Side-chain swaps in a nanobody against a DUF2635 protein

The target is a DUF2635 domain-containing protein from Phyllobacteriaceae.

Target sequence: MTHKSKLYAPTRQGARIPMPDRGGRIMPASGAPVDITKHYYARLLADGDIAEVRPQTKPDHSARAKRGTANRK

Starting nanobody binder, numbered sequentially along the chain: QVQLQESGGGLVQAGGSLRLSCAASGSTFNINSMGWYRQAPGKQRELLASILSDGTTYYADSVKDRFTISRDNAKNTVYLQINSLKPEDTAVYYCNSLTLATPTVIDRYWGQGTQVTVSS

This is the structural model for those sequences.
């Protein structure tokens, strides 16, 4: 079973939030997969400094409909 | 749910200036912040500047002395004034919005981009 990693991003674009588990690299504004069970990240989430970036649904939902019709035999 | 339209790009000589615009439409009530990014061919998209709903701004160090972000709330439009342009500023400039769907969840929206080309 593949587990999708959730992305978390600063709620203030450009905020400098170090990631200690990534050598102190600054969390990108686009988001990074981080472990919110760690106290460091859990505190940031609870304080509203980071938030989960909702996965973006592709606009091309019609691809599933094509698959359904093609398999009729 | 949020649509973003950039404008104001073009060809400009080094040392010149442009003002980029990003008009937001759709469900704009809950926009938490808007920002400007750029991407040159073969490079990663980089954050340049952002502005929060309360007016707080951020600038990347590389552009802090040359770029200014501002907002017209009545028009739901954000501007990026880009001055003293250099050839290395050549890129597609993208507008972005963040909406807090819940206190702990962000939705992101992107514009189609506007090309800025700085000639020598």
């Amino acid at each position: 079973m593949t587990h999708k990693s959730k992305l978390y991003a600063p709620t203030r674009q450009g905020a400098r939030i170090p990631m200690p588990d990534r050598g102190g690299r600054i969390m990108p504004a686009s988001g990074a997969p981080v472990d919110i069970t760690k106290h460091y990240y859990a505190r940031l989430l609870a304080d509203g400094d980071i938030a989960e970036v909702r996965p973006q649904t592709k606009p091309d939902h019609s691809a599933r409909a094509k698959r359904g019709t093609a398999n009729r035999k | 749910q949020v649509q973003l339209q950039e404008s104001g790009g073009g060809l400009v000589q080094a040392g010149g200036s442009l003002r980029l615009s990003c008009a937001a439409s759709g469900s704009t009530f809950n926009i938490n912040s808007m920002g400007w990014y750029r991407q040159a061919p073969g490079k990663q998209r980089e954050l340049l500047a952002s502005i929060l709903s309360d007016g707080t701004t951020y600038y990347a160090d590389s552009v802090k002395d040359r770029f200014t972000i501002s907002r017209d709330n009545a028009k739901n439009t954000v501007y990026l004034q880009i001055n003293s342009l250099k050839p290395e500023d050549t890129a597609v400039y993208y507008c972005n919005s963040l909406t807090l769907a819940t206190p702990t969840v962000i939705d992101r929206y992107w514009g189609q981009g506007t090309q800025v080309t700085v000639s020598s």

All structures and effects described here come from computation, and none has been measured.

The first design, Leu52→Phe in the binder's CDR2, is predicted to bind better than the start. Leucine lies against target Arg12, whereas the ring reaches target Pro10, Gln13, Gly14 and Ala29 in a shifted pose. Target Gln13 gives up its hydrogen bonds to binder Ser33, Tyr37 and Ser50 and bonds to binder Asn32 instead. A broad, flat side chain probably suits this patch of exposed backbone and small residues. Phe52 is carried forward.

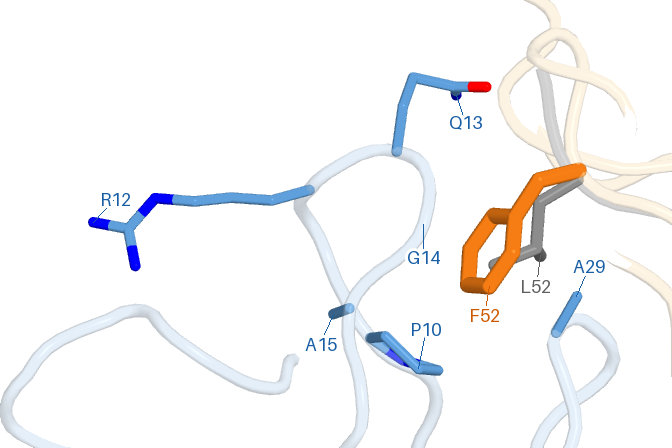
Leu52→Phe, with the old side chain in gray, the new one in orange and target residues, including Pro10, Gln13, Gly14 and Ala29, in blue. Only one of the repeated predictions is pictured each time, with dashes for its possible hydrogen bonds; only those that persist from model to model count as bonds in the text.

With Tyr58→Asp + Leu98→Trp, computed binding falls far below that of the best design so far. Binder Tyr58 rests on target Pro28, and binder Leu98 in CDR3 on target Ser30 and Val53. The variant has no reliable modelled arrangement, so its contacts are unknown. Aspartate may be a poor partner for proline, or tryptophan may be too bulky.

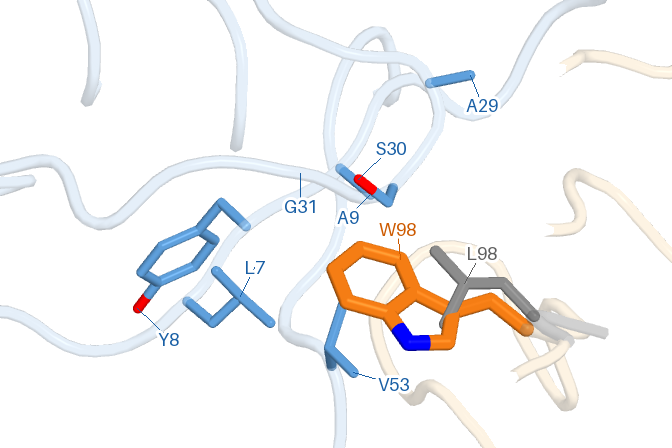
Leu98→Trp near target Ala29, Ser30 and Val53.

Ile31→Leu + Leu100→Asn is predicted to bind worse. Binder Ile31 in CDR1 only grazes target Gln13, while binder Leu100 leans on target Thr11. The variant cannot be placed with confidence. A polar amide may replace that nonpolar contact poorly, but the swap at 31 could also be responsible.

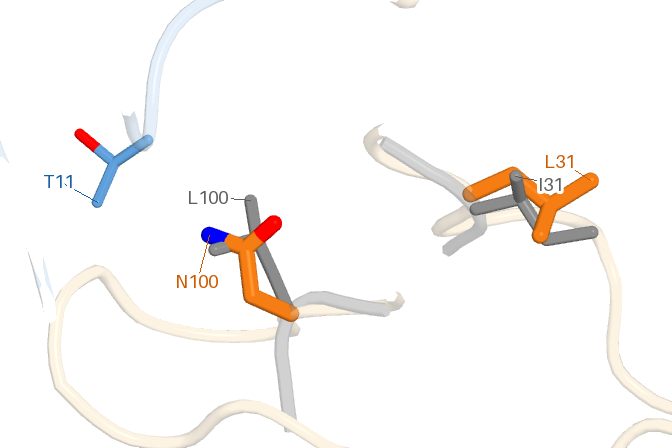
Ile31→Leu + Leu100→Asn beside target Thr11.

Ser53→Glu + Leu100→Ile + Tyr109→Lys is strongly disfavored by the calculation. Binder Ser53 bonds to target Gln13 through its backbone, Leu100 touches target Thr11, and Tyr109 hardly meets target Gln56. The swaps add two charges and move a side-chain branch, but without a trustworthy pose these modest contacts do not explain so large a loss.

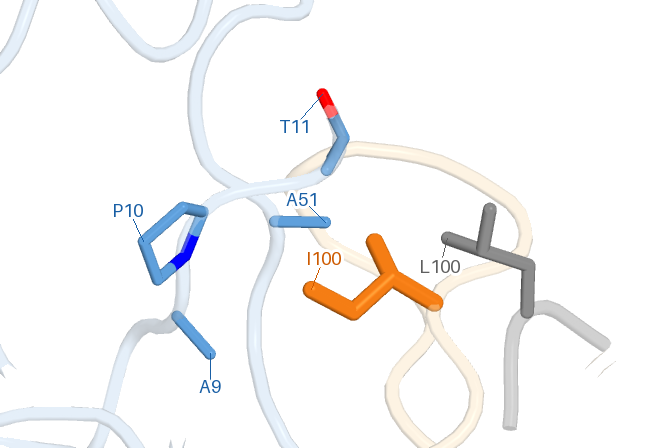
Leu100→Ile near target Pro10, Thr11 and Ala51.

Val105→Leu + Ile106→Phe, both in CDR3, is expected to enhance affinity greatly. Binder residue 106 pairs its backbone with target Glu52 and Arg54 before and after the swap. The ring keeps isoleucine's contacts with target Ala9, Ala51 and Val53 and extends to Pro10 and Thr11, while the longer binder Leu105 adds target Glu52 to its contact with Arg54. Elsewhere, binder Tyr37 meets target Ser30 and binder Leu100 leaves target Thr11. Fuller coverage of this largely nonpolar strand surface is a likely reason for the gain, though the credit cannot be divided. Both swaps are kept.

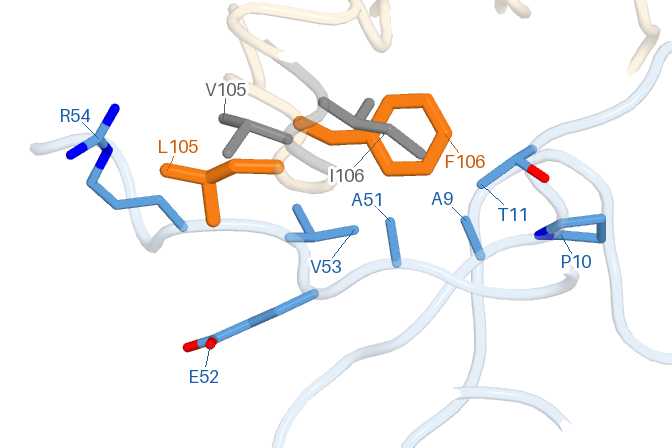
Val105→Leu + Ile106→Phe with target Ala9, Pro10, Thr11 and Ala51 to Arg54.

Computed binding goes down with Asp54→Thr + Asn96→His + Arg108→Tyr. Binder Asp54 donates or accepts hydrogen bonds at target Gln13 and the backbone of Gly14; threonine adds a bond to Gln13 but loses Gly14. Binder His96, like asparagine, only brushes target Ser30, and binder Tyr37 loses its contact there. Binder Tyr108 stays on target Val53 and, along with binder Trp110, picks up target Gln56. The new contacts apparently fail to repay the lost ones, and the best design so far stands.

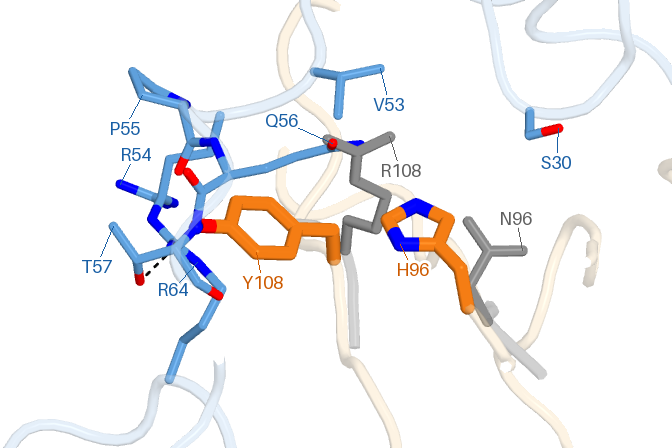
Asn96→His + Arg108→Tyr near target Ser30, Val53 and Gln56.

Phe52→Met + Ala101→Val is predicted to be very damaging, and no dependable pose emerges. Binder Ala101 scarcely touches target Arg54, whereas Phe52 spans the patch from target Pro10 to Ala29. Suspicion therefore falls on methionine, which is hydrophobic but flexible and lacks the ring's flat face.

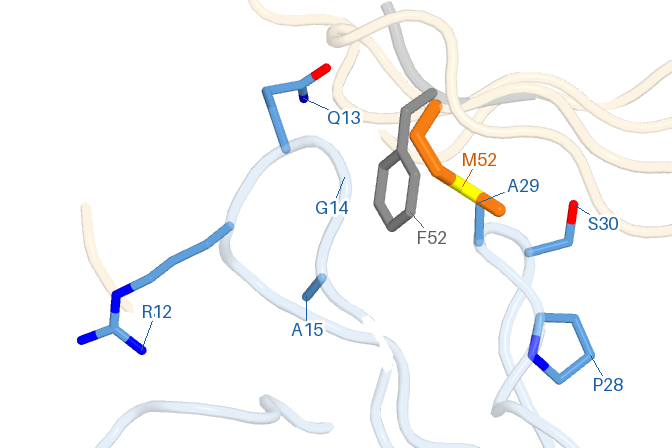
Phe52→Met near target Gln13, Gly14 and Ala29.

Leu98→Gly is expected to reduce affinity sharply. The binder's leucine bridges target Ser30 and Val53, and without it the complex can no longer be modelled confidently. As a lone swap, this shows that the position matters to the prediction. Glycine probably leaves a gap, and it may also loosen CDR3.

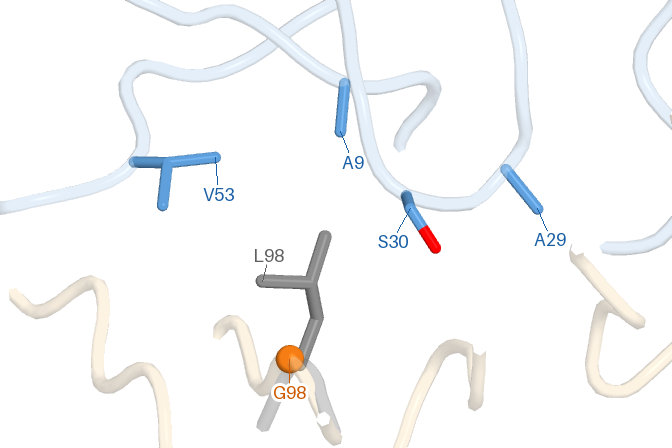
Leu98→Gly near target Ser30 and Val53.

The design Phe52→Thr + Leu100→Ile + Arg108→Leu is predicted to bind much worse. The pose shifts, and none of the new side chains holds a lasting contact. Gone are the packing of binder Phe52 and the contact of binder Arg108 with target Val53. Binder Asn32 also loses hydrogen bonds to target Pro10 and Gln13, and binder Ser33 comes off target Ala29. Threonine may be too small to seat CDR2 as the ring does, although the other swaps could contribute.

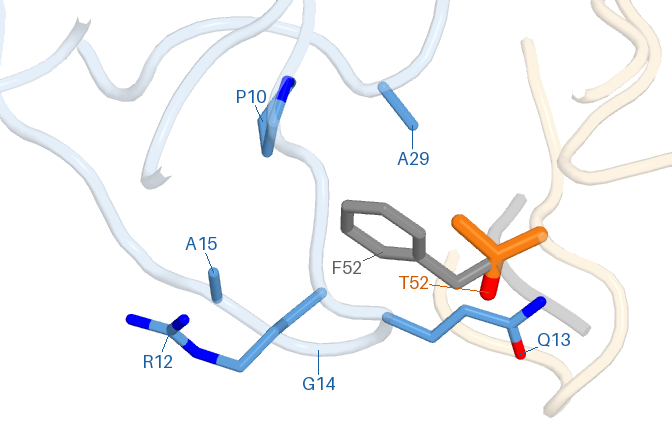
Phe52→Thr with target Pro10, Gln13, Gly14 and Ala29.

For Asp54→Glu + Tyr58→Arg, computed binding drops steeply. In the best design so far, binder Tyr58 lies along the target loop from Ile26 to Ala29 and bonds to the backbone of target Ala15. The variant's position is uncertain. Arginine would put a charge on that nonpolar stretch, and glutamate may overreach the bond that binder Asp54 makes with target Gly14.

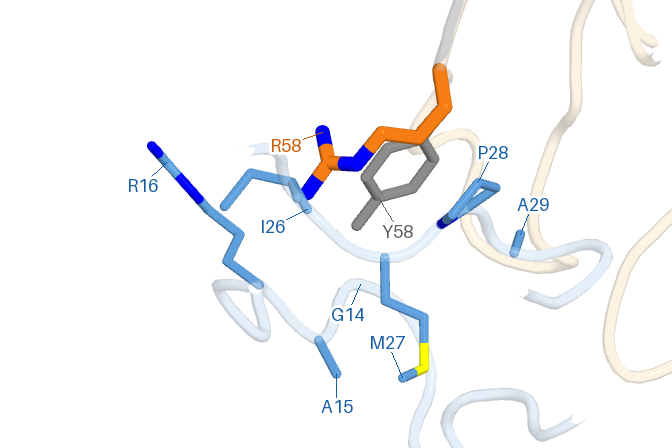
Tyr58→Arg near target Ala15 and Ile26 to Ala29.

The calculation heavily disfavors Asn32→Thr + Ser50→His + Tyr109→Asn and finds no convincing pose for it. Binder Asn32 bonds to target Gln13 and the backbone of Pro10, binder Ser50 bonds to the backbone of target Ala29 and Ser30, and binder Tyr109 makes no persistent contact. Such hydrogen bonds depend on exact reach, so threonine may fall short and histidine may crowd the target loop.

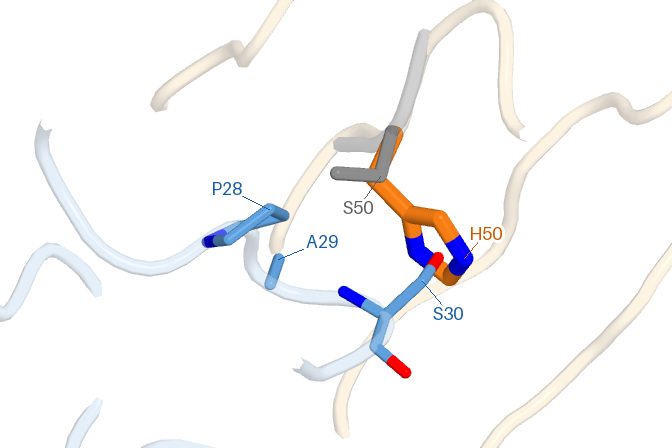
Ser50→His beside target Pro28, Ala29 and Ser30.

Phe106→His is predicted to be severely damaging. The binder's phenylalanine covers target Ala9, Pro10, Thr11, Ala51 and Val53, while the histidine variant cannot be reliably placed. Histidine is also aromatic, but it is smaller and its polar nitrogens are costly to bury without partners. Since isoleucine supports a pose here, the site seems to need hydrophobic bulk more than a ring as such.

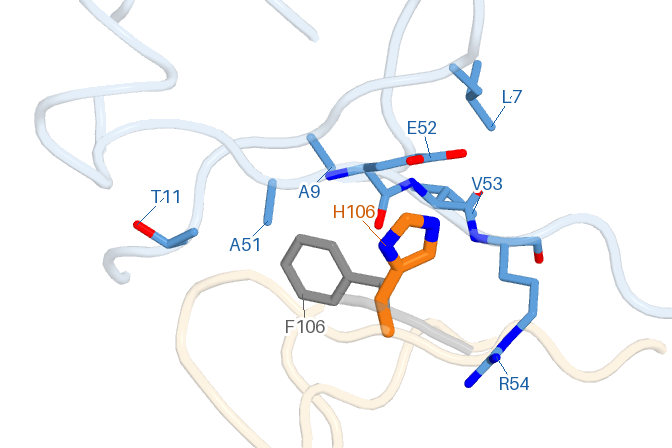
Phe106→His with target Ala9, Thr11, Ala51 and Val53.

Ser53→Arg + Thr57→Ala + Ala101→Val is predicted to be advantageous. Binder Arg53 retains the backbone hydrogen bond to target Gln13 and now also lies against that residue. Binder residue 57 stays clear of the target, and 101 still just skims target Arg54. The added packing may help, but the contacts explain little. All three swaps are carried forward, and the acceptance of Val101 here points further to Met52 as the cause of the earlier loss.

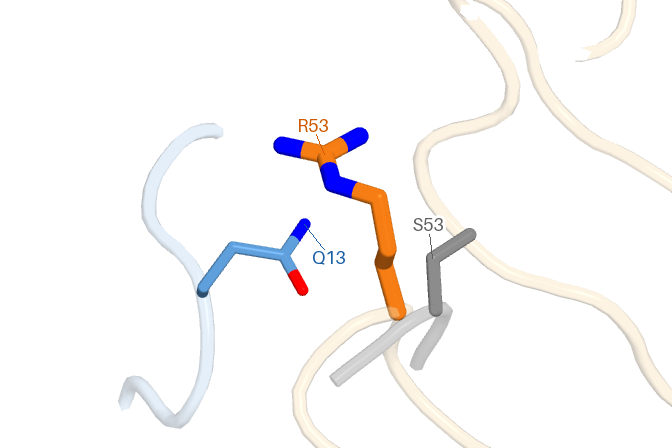
Ser53→Arg next to target Gln13.

Affinity is expected to fall greatly with Phe52→Leu + Tyr58→His + Phe106→Ser, which yields no credible pose. The binder loses its large rings over target Pro10 and Gly14, over Ile26 and Pro28, and over Ala9 and Val53. Leu52 supports a pose in the starting design, so the more polar residues at 58 and 106 probably account for part of the loss.

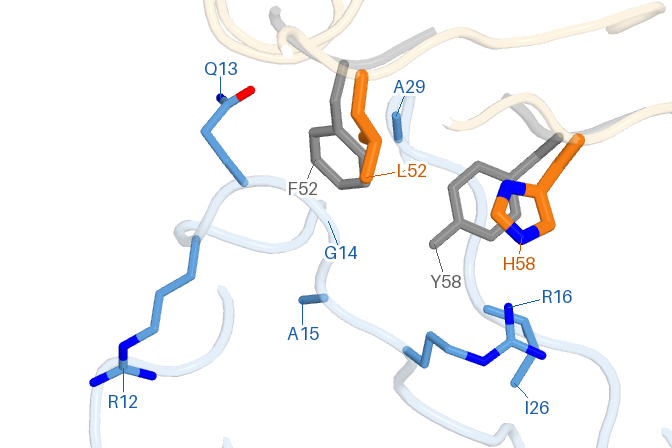
Phe52→Leu + Tyr58→His near target Gln13, Gly14, Ile26 and Ala29.

Asn32→Met + Tyr58→Leu + Phe106→Gly is predicted to bind far worse than the best design so far. Methionine cannot make the side-chain hydrogen bond from binder Asn32 to target Gln13, leucine offers less surface to target Ile26 and Pro28, and glycine offers almost none to target Ala51 and Val53. With the variant's placement unresolved, any of these could be responsible.

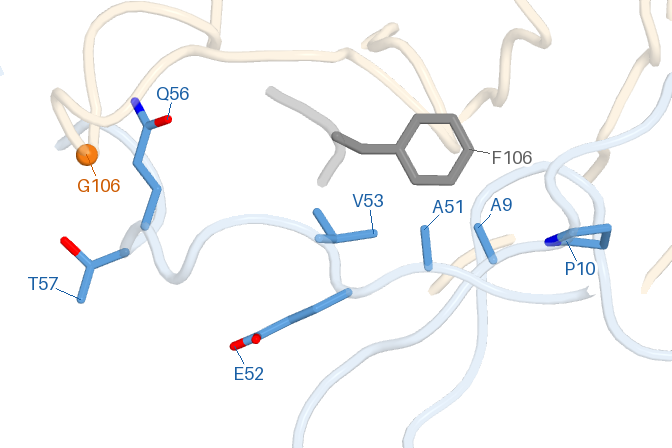
Phe106→Gly near target Ala9, Pro10, Ala51 and Val53.

Computed binding goes up with Arg53→Gly + Tyr58→Phe. Binder Gly53 no longer packs against target Gln13 but keeps the backbone hydrogen bond, so the arginine side chain is evidently dispensable. Binder Phe58 gives up the hydrogen bond to target Ala15, remains on Ile26, Pro28 and Ala29, and regains contact with Met27. The ring thus seems to matter more than its hydroxyl, and glycine may ease the CDR2 turn, though neither swap is tested alone. Both are kept.

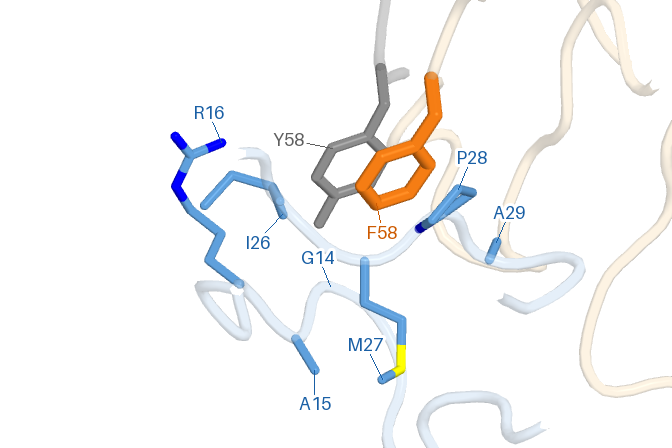
Tyr58→Phe with target Ala15 and Ile26 to Ala29.

Phe52→Trp is strongly disfavored by the calculation. The larger ring touches the same target residues, Pro10, Gln13, Gly14 and Ala29. However, binder Asn32 loses hydrogen bonds to target Pro10 and Gln13, and binder Leu47 loses contact with target Ser30. The extra bulk probably props the surfaces apart, so a swap can preserve its own contacts while disrupting those of its neighbors.

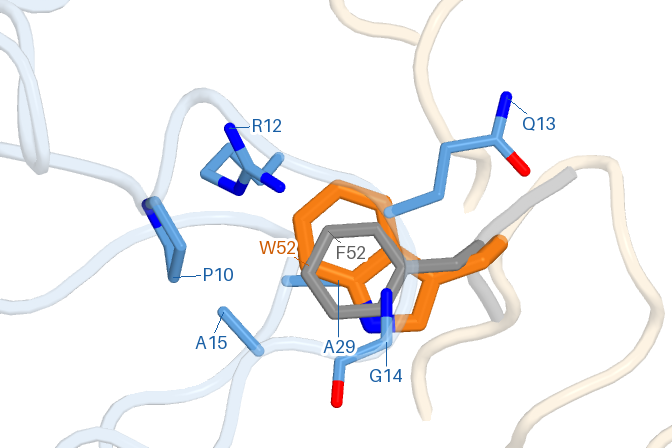
Phe52→Trp with target Pro10, Gln13, Gly14 and Ala29.

The best design overall carries Leu52→Phe + Ser53→Gly + Thr57→Ala + Tyr58→Phe + Ala101→Val + Val105→Leu + Ile106→Phe. It has a confidently modelled interface and is predicted to bind far better than the start.

Final sequence: QVQLQESGGGLVQAGGSLRLSCAASGSTFNINSMGWYRQAPGKQRELLASIFGDGTAFYADSVKDRFTISRDNAKNTVYLQINSLKPEDTAVYYCNSLTLVTPTLFDRYWGQGTQVTVSS

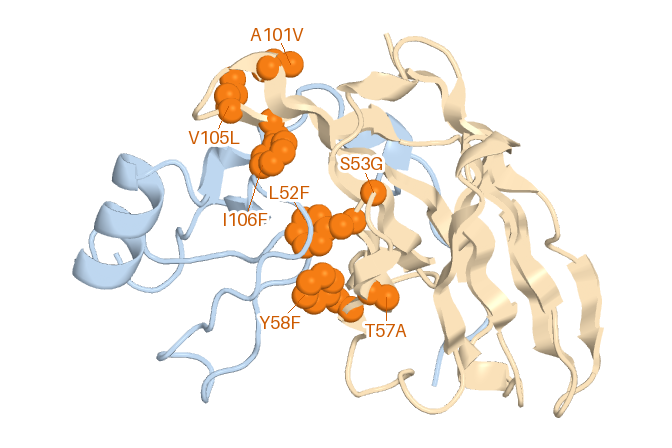
The final complex, with the target in pale blue, the binder in pale orange and side chains that differ from the start as orange spheres.

Against this target, the predictions favor well-fitted hydrophobic side chains: Phe52 over target Pro10, Gln13, Gly14 and Ala29, Phe58 along target Ile26 to Ala29, Leu98 between target Ser30 and Val53, and Phe106 with Leu105 on the target's strands. The favored designs also keep compact polar residues at binder positions 32, 50 and 54 for hydrogen bonds to the target's loops. They retain CDR3 backbone pairing with target Glu52 and Arg54, and the final model has salt bridges from binder Asp61 to target Arg25 and from binder Asp107 to target Arg54. Binder position 53 accepts very different sizes, probably because it bonds through its backbone.

The clearest things to avoid, according to single swaps, are a ring larger than phenylalanine at 52, removal of the side chain at 98 and a polar ring at 106. Combined swaps suggest, less firmly, avoiding smaller or more flexible residues at 52, charged or smaller ones at 58, and changes to the hydrogen-bonding side chains at 32, 50 and 54.